Antibody Fv variants against MSS4

The target was the guanine nucleotide exchange factor MSS4 from Pterygota: MTENTEQAEVARFLDTEVSEVGKNKHGVKCQRCPSVILNDGVGTLKEISFKLPNMKKKGDTEGDTEEISHFWMVPDMFQFENVGFSNTVGNVKFLVCADCEVGPIGWHDLDTKLSYVALNRVIYSE

The starting Fv had a heavy chain (HC) and a light chain (LC), each numbered sequentially: VH: QVQLVQSGAEVKKPGASVKVSCKAFGYIFTEKRIHWVRQAPGQGLEWVGWIYPKLGSTRYAQKFQGRVTMTRDTSISTAYMELSRLRSDDTAVYYCARSHPISFMIIESWGQGTMVTVSS VL: DIQMTQSPSSVSASVGDRVTIACQASQYIGVALNWYQQRPGKAPQLLIYAADTLQSGVPSRFSGSGSGTDFTLTINSLQPEDFATYYCQQGFSRRFTFGGGTKLEIK

In silico complex, binder last:
């Protein structure tokens, strides 16, 4: 595998999943269950750095985070199809799948009231 | 046009179980969650949980975890709530209710309620 | 779980009065706060959702406001049919909770 092949795969992902106006082209789904998180066109691609706890249910905490730089931003909490807002940590609440509770899949800012779903913690329809 | 029709009143002894049914009409049963909410005589509303008929997934209030089971039969558009190890303080009217079309966070259409009396 | 505290627990008022009912969440719930009316012997009915949006068919004398943790339901020009118990409910957390209720009695 060469750098050209990897670059083509990255470019293909961006073309496949992000619209010309920066929205999700396809539905955003839970990695673990059939739940739909967002319908197509709801989230706006946002580059913002955030340390999100690892996706483990058995009590991983503070030392087990991943720095993520790309999210689907959702301005209205009622636009989610299936999300749960979990415990508050500082000025944020973490997001989980409403149906199976896997997460965190993102975060909700208590000051701005905006929500962010991590691109790499979900899957896409089609 | 949305209508939820519940099973009739039940009288049970302590230690027994009860299963209440809720038949849905006027919408696509699999597409909206069904909530269960109870009300003891002279008391306020208490959320018991929800079931999402499409997936069969459930969420229960902490108080009922381990005693309540919510199920559904999609072929007859019916949701069920079963409560086990009944106590006298489980005496209440049990309502089923459908989520609002806009969001699962909103409870909209309510059934007529089912009185469950637990007495020794 | 998020606790919802309603005040007052009961209120007496006259036809034509303005009544306000408060609901406080123990944690931030954004605008995921709904109001229900329950007339004696009846199932609850949705009045207001998302803090301030009237459900279809609800008279305009009802209004809601608030966000975060503090919410109010206001009834302007109270009518005899408004005799009921009112409940708030949060739909924000993974487990929903109701307030304790406010009984509105007409003098």
């Amino acid at each position: 595998m060469t750098e050209n092949t990897e670059q083509a795969e990255v470019a293909r992902f961006l073309d496949t999943e992000v619209s010309e106006v920066g929205k999700n082209k396809h539905g955003v789904k839970c990695q673990r269950c059939p739940s739909v998180i967002l319908n197509d066109g709801v989230g706006t691609l946002k580059e913002i750095s955030f340390k999100l706890p690892n996706m483990k249910k058995k009590g991983d905490t503070e030392g087990d985070t991943e720095e993520i730089s790309h999210f689907w931003m959702v301005p209205d909490m009622f636009q989610f199809e299936n999300v749960g807002f979990s415990n508050t940590v500082g000025n944020v609440k973490f997001l989980v799948c409403a149906d199976c509770e896997v997460g965190p899949i993102g975060w909700h800012d208590l000051d701005t009231k905006l929500s962010y779903v991590a691109l790499n913690r979900v899957i896409y329809s089609e | 046009q949305v209508q939820l029709v519940q099973s009739g009143a039940e009288v049970k002894k302590p230690g027994a179980s009860v299963k209440v049914s809720c038949k849905a009409f006027g919408y696509i049963f699999t597409e909206k969650r069904i909530h269960w909410v109870r009300q003891a005589p002279g008391q306020g509303l208490e959320w018991v949980g929800w079931i999402y008929p499409k997936l069969g997934s459930t969420r229960y209030a902490q108080k009922f975890q381990g005693r309540v089971t919510m199920t559904r039969d999609t072929s007859i558009s019916t949701a069920y709530m079963e409560l086990s190890r009944l106590r006298s303080d489980d005496t209440a009217v049990y309502y089923c209710a459908r989520s609002h079309p806009i969001s699962f966070m909103i409870i909209e259409s309510w059934g007529q309620g089912t009185m469950v009396t637990v007495s020794s | 779980d998020i606790q919802m505290t309603q005040s007052p627990s009961s209120v007496s008022a006259s036809v034509g009065d303005r009544v306000t009912i408060a609901c406080q969440a123990s944690q931030y719930i954004g605008v995921a706060l709904n109001w229900y009316q329950q007339r004696p012997g009846k199932a609850p009915q949705l009045l207001i959702y998302a803090a301030d949006t009237l459900q279809s068919g609800v008279p305009s004398r009802f209004s809601g406001s608030g966000s975060g943790t503090d919410f109010t339901l206001t009834i302007n020009s109270l009518q005899p049919e408004d005799f009921a118990t009112y409940y708030c409910q949060q739909g924000f957390s993974r487990r929903f909770t109701f307030g304790g209720g406010t009984k509105l009695e007409i003098k």

All structures and effects on binding described here were computed predictions, and none was measured in a laboratory.

1. The first candidate swapped LC Ile29 to Tyr in CDR-L1, where the isoleucine only grazed the target's Met77. The predicted effect was strongly negative, so the starting design remained the parent sequence, the running best on which each swap was made. No reliable pose emerged, though one possible reason was that the loop had no room for an aromatic ring.

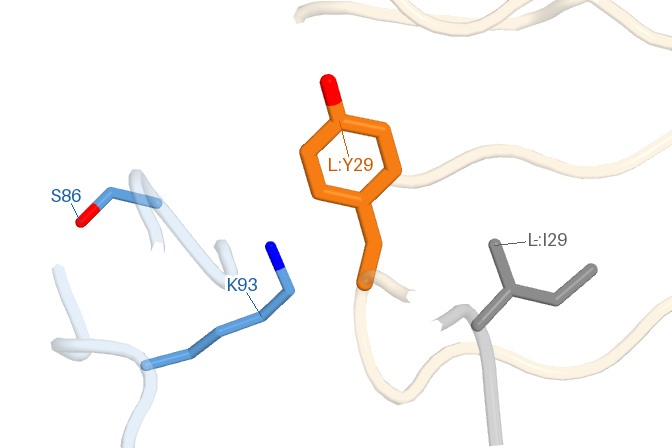
LC Ile29 to Tyr laid onto the parent's pose, with the old side chain gray, the new one orange, and target Ser86 and Lys93 blue. Each close-up shows one of several predicted models, with close polar atoms joined by dashes; the description keeps to bonds found in a majority of the models.

2. HC Arg59 to Phe replaced a CDR-H2 residue that hydrogen-bonded to the backbone of target Ala98 and lay against target Glu101, forming a salt bridge. This candidate was a poorer predicted binder and was set aside. Its placement was uncertain, but a phenyl ring could supply neither the charge nor the hydrogen bond, which probably explained the loss.

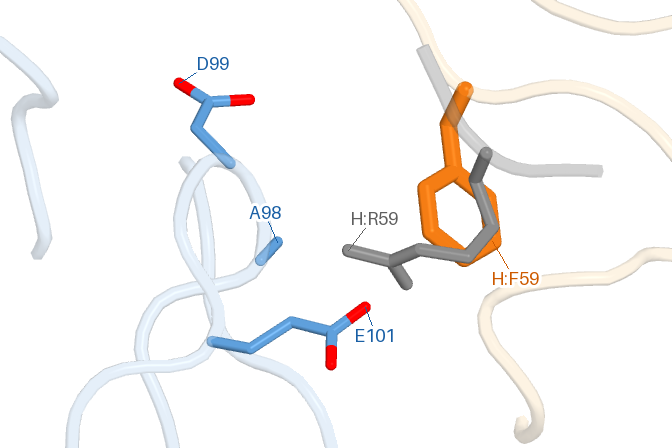
HC Arg59 to Phe, with target Ala98, Asp99 and Glu101.

3. HC Arg59 to Tyr changed the same partner of target Ala98 and Glu101. It too was predicted to weaken binding, and the arginine stayed. There was no dependable pose to inspect, but adding a hydroxyl to the ring apparently could not replace a positive charge beside the glutamate.

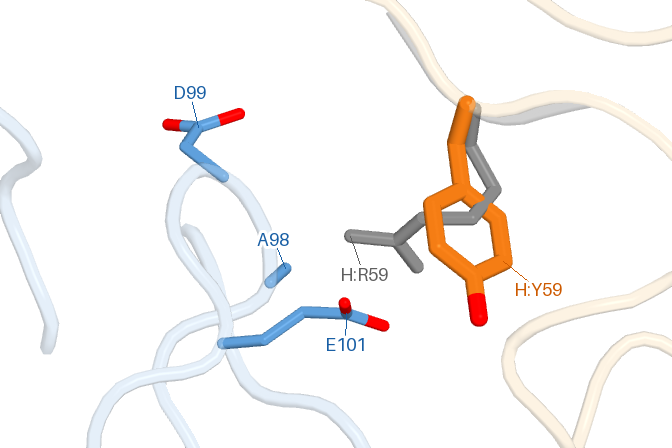
HC Arg59 to Tyr laid onto the parent's pose, near target Ala98, Asp99 and Glu101.

4. Also in CDR-H2, HC Tyr52 to Leu removed a ring that rested against the target's Asp99. Predicted binding was essentially unchanged, and the parent sequence was retained. The leucine hardly reached Asp99, suggesting that the ring's packing there had been worth little.

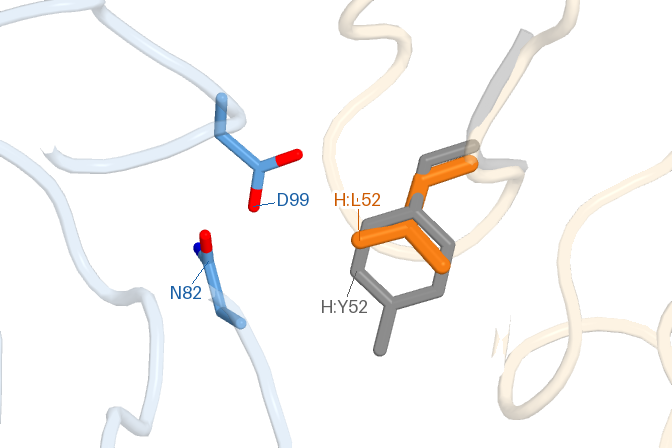
HC Tyr52 to Leu, beside target Asn82 and Asp99.

5. LC Ile29 to Phe returned to the residue at the fringe of target Met77. The swap was expected to hurt and was dropped. The complex could not be modelled with confidence, but the result hinted that tyrosine's trouble here had come at least partly from its bulky ring.

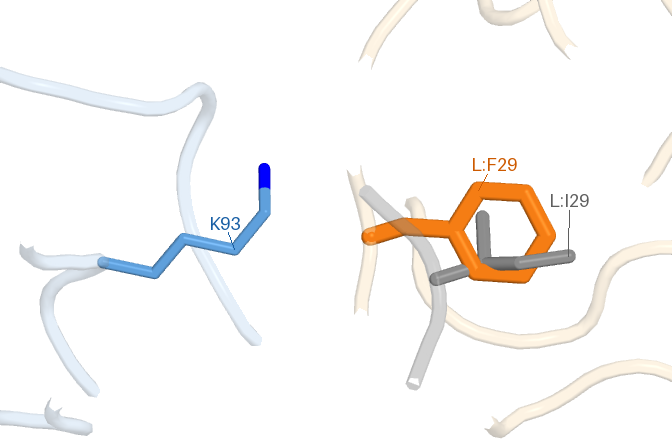
LC Ile29 to Phe, with target Lys93.

6. In CDR-H3, HC Met105 to Trp altered a side chain nestled against the target's Phe78 and Phe85. The candidate was a far poorer predicted binder and went no further. Its contacts remained uncertain. A flexible methionine could plausibly follow the contours of this aromatic patch where a large, rigid indole could not.

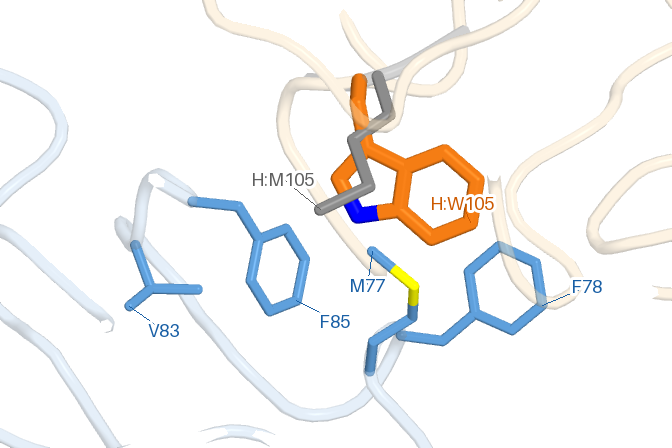
HC Met105 to Trp, among target Met77, Phe78, Val83 and Phe85.

7. Next door, HC Phe104 to Pro replaced a ring that leaned on target Glu81 and Ala98. The predicted effect was negative, so phenylalanine was kept. No trustworthy pose was obtained. Proline may have cost that packing, distorted the CDR-H3 backbone, or both.

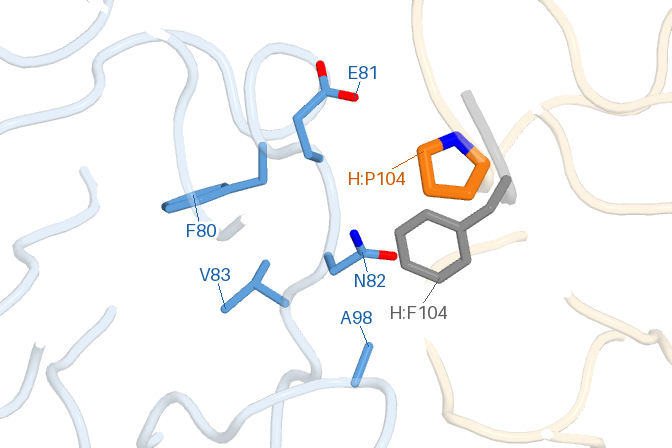
HC Phe104 to Pro, with target Glu81, Ala98 and nearby residues.

8. HC Arg33 to Tyr changed a CDR-H1 residue that made a hydrogen bond to target Asn82 and a salt bridge to target Asp99. The swap was predicted to weaken binding greatly and was discarded. The Fv could not be placed reliably, and the missing charge opposite Asp99 was a likely cause.

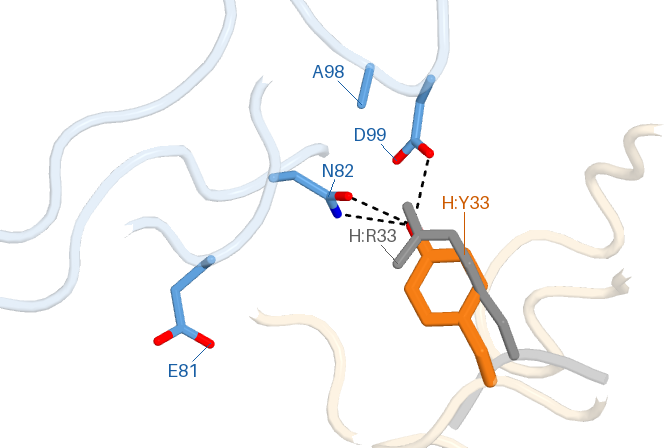
HC Arg33 to Tyr, facing target Glu81, Asn82, Ala98 and Asp99.

9. LC Val31 to Ala trimmed a CDR-L1 side chain that sat against target Phe78. The predicted effect was about neutral, and the parent sequence stood. Alanine only brushed target Met77 and Phe78, while HC Met105 lost its packing with target Phe85. The valine's contact therefore seemed dispensable.

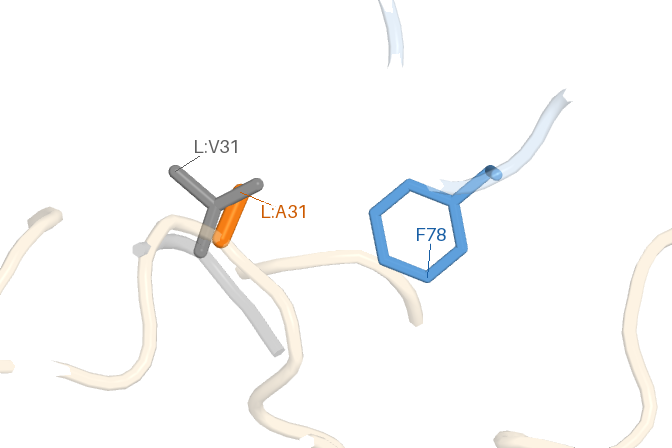
LC Val31 to Ala, beside target Phe78.

10. LC Gly30 to Asn added a side chain in CDR-L1 where glycine had scarcely met target Met77. This was predicted to strengthen binding, and the candidate became the parent sequence. The asparagine settled against Met77, and LC Ala32 gained packing there too. A snugger fit around that methionine probably accounted for the improvement.

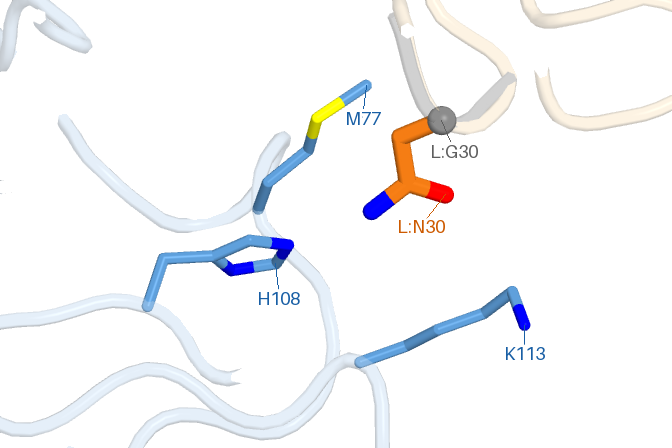
LC Gly30 to Asn, with target Met77, His108 and Lys113.

11. On that background, HC Ile106 to Lys replaced a CDR-H3 residue in contact with target Phe78. It was expected to hurt severely and was not retained. Although no credible pose resulted, the likely problem was the cost of burying a charge against a hydrophobic surface.

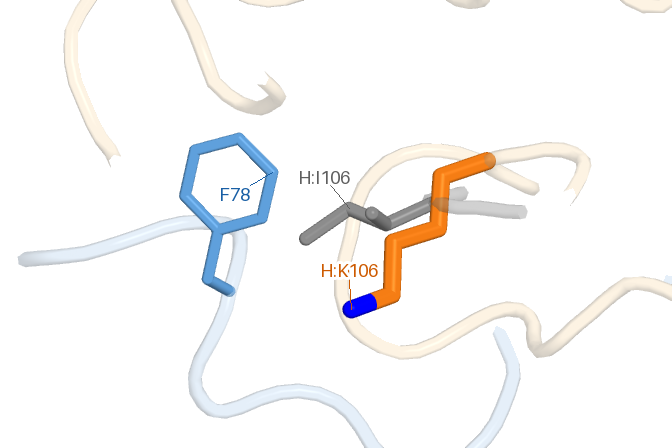
HC Ile106 to Lys, next to target Phe78.

12. HC Arg33 to Asn revisited the arginine that bonded to target Asn82 and Asp99. The predicted effect was strongly negative, leaving the parent sequence in place. Again the binding geometry was unresolved. With both a large and a small neutral replacement faring badly, the position appeared to need arginine's charge, its reach, or both.

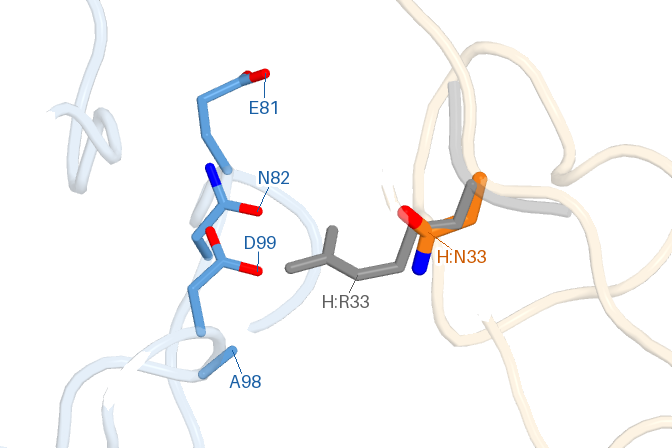
HC Arg33 to Asn laid onto the parent's pose, with target Glu81, Asn82, Ala98 and Asp99.

13. LC Ile29 to Val took one carbon from the side chain that skimmed target Met77. The candidate was a better predicted binder, and the swap was carried forward alongside LC Asn30. Valine made equally slight contact with Met77, so the contacts did not explain the gain. Together with the two aromatic swaps, it suggested that a compact residue suited the shape of the loop.

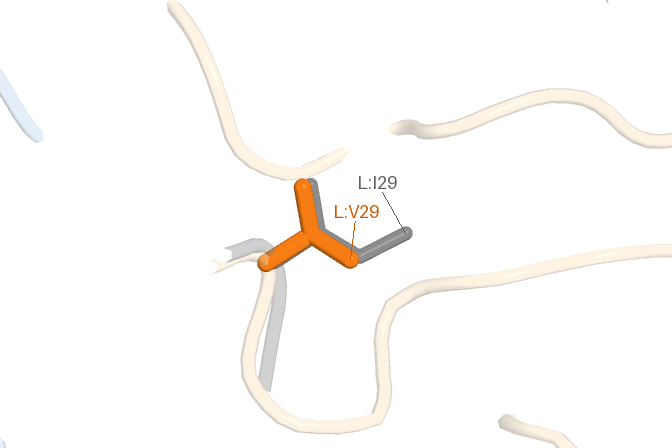
LC Ile29 to Val, with no target residue close enough to be drawn.

14. HC Ile102 to Leu moved the branch point of a CDR-H3 side chain that lay just within reach of target Phe78. The swap was predicted to weaken binding, and isoleucine stayed. Leucine actually packed more fully against Phe78, so the contacts offered no explanation. A closer contact alone did not guarantee a better prediction.

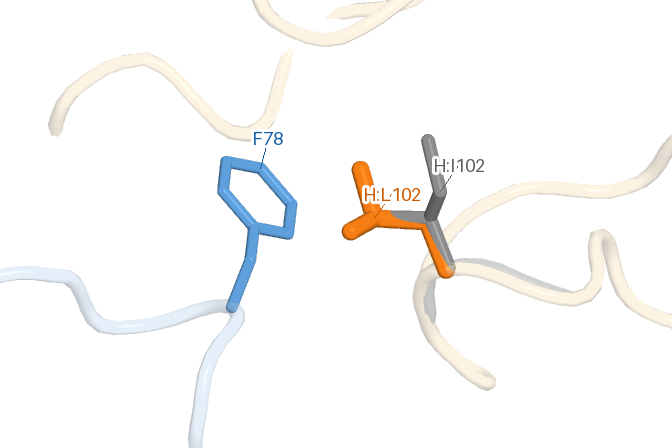
HC Ile102 to Leu, with target Phe78.

15. HC Tyr52 to Asn put a small amide in place of the ring lying against target Asp99. The predicted effect was strongly positive, making this the new parent sequence. Asparagine hydrogen-bonded to Asp99, and relative to the previous parent, HC Ile102 gained packing with target Phe78 and HC Phe104 with target Ala98. Since leucine had made no real difference in the starting background, the benefit probably came from giving the carboxylate a polar partner, perhaps also letting CDR-H3 sit closer.

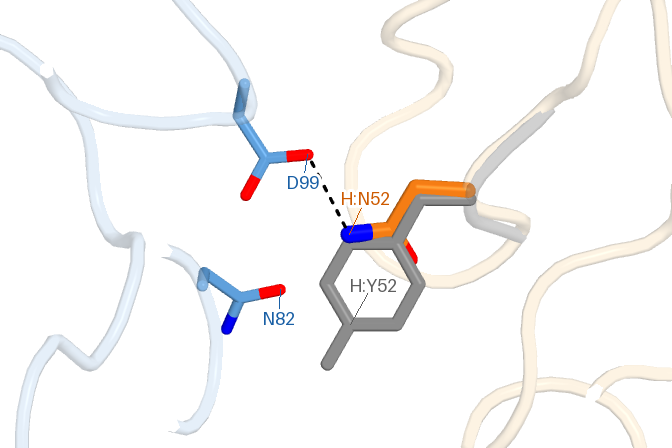
HC Tyr52 to Asn, beside target Asn82 and Asp99.

16. LC Val31 to Tyr enlarged a residue that, in this parent sequence, only lightly touched target Phe78. Predicted binding stayed about the same, and the swap was not adopted. Tyrosine hydrogen-bonded to target Asp76 and lay against Met77 and Phe78. Meanwhile LC Asn30 gained packing with target Lys113 but lost a hydrogen bond to target His108, so gains and losses may have cancelled.

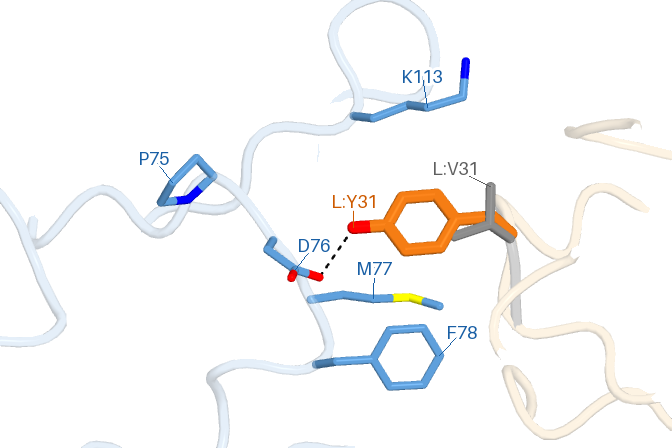
LC Val31 to Tyr, with target Pro75, Asp76, Met77, Phe78 and Lys113.

The best design combined LC Gly30 to Asn, LC Ile29 to Val and HC Tyr52 to Asn. It was a far better predicted binder than the start, with a confidently modelled interface.

Its sequence was: VH: QVQLVQSGAEVKKPGASVKVSCKAFGYIFTEKRIHWVRQAPGQGLEWVGWINPKLGSTRYAQKFQGRVTMTRDTSISTAYMELSRLRSDDTAVYYCARSHPISFMIIESWGQGTMVTVSS VL: DIQMTQSPSSVSASVGDRVTIACQASQYVNVALNWYQQRPGKAPQLLIYAADTLQSGVPSRFSGSGSGTDFTLTINSLQPEDFATYYCQQGFSRRFTFGGGTKLEIK

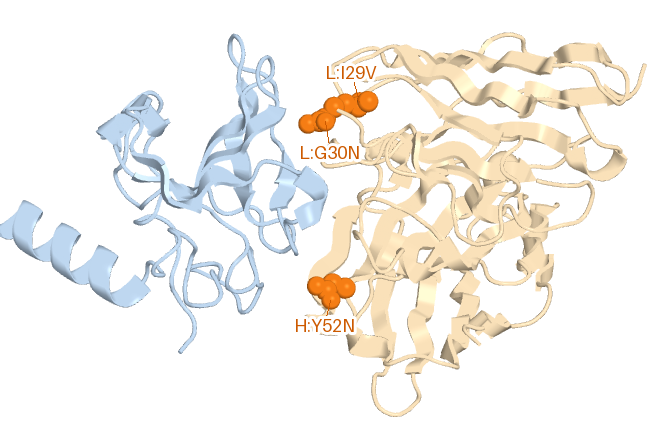
The whole final complex, with the target pale blue, the binder pale orange, and side chains that differ from the start as orange spheres.

At the target's acidic loop, the predictions favored positive charges and hydrogen-bond donors. HC Arg33 paired with target Asp99, while HC Arg59 and LC Arg94 paired with target Glu101. The short polar side chains of HC Asn52 and HC Ser57 added hydrogen bonds to Asp99.

At the hydrophobic patch of target Met77, Phe78 and Phe85, they favored moderately sized nonpolar side chains at HC Ile102, Met105 and Ile106. LC Phe92 shared that patch, and HC Phe104 covered target Ala98. In CDR-L1, the preference was for a compact LC Val29 and for LC Asn30, which reached both Met77 and His108 on the target, while LC position 31 tolerated small and large residues alike. HC Ser57, LC Phe92 and LC Arg94 were never varied, so their roles rested on modelled contacts alone.

The predictions argued against neutral replacements for HC Arg33 or Arg59, aromatic rings at LC position 29, and, in CDR-H3, leucine at 102, proline at 104, tryptophan at 105 or lysine at 106.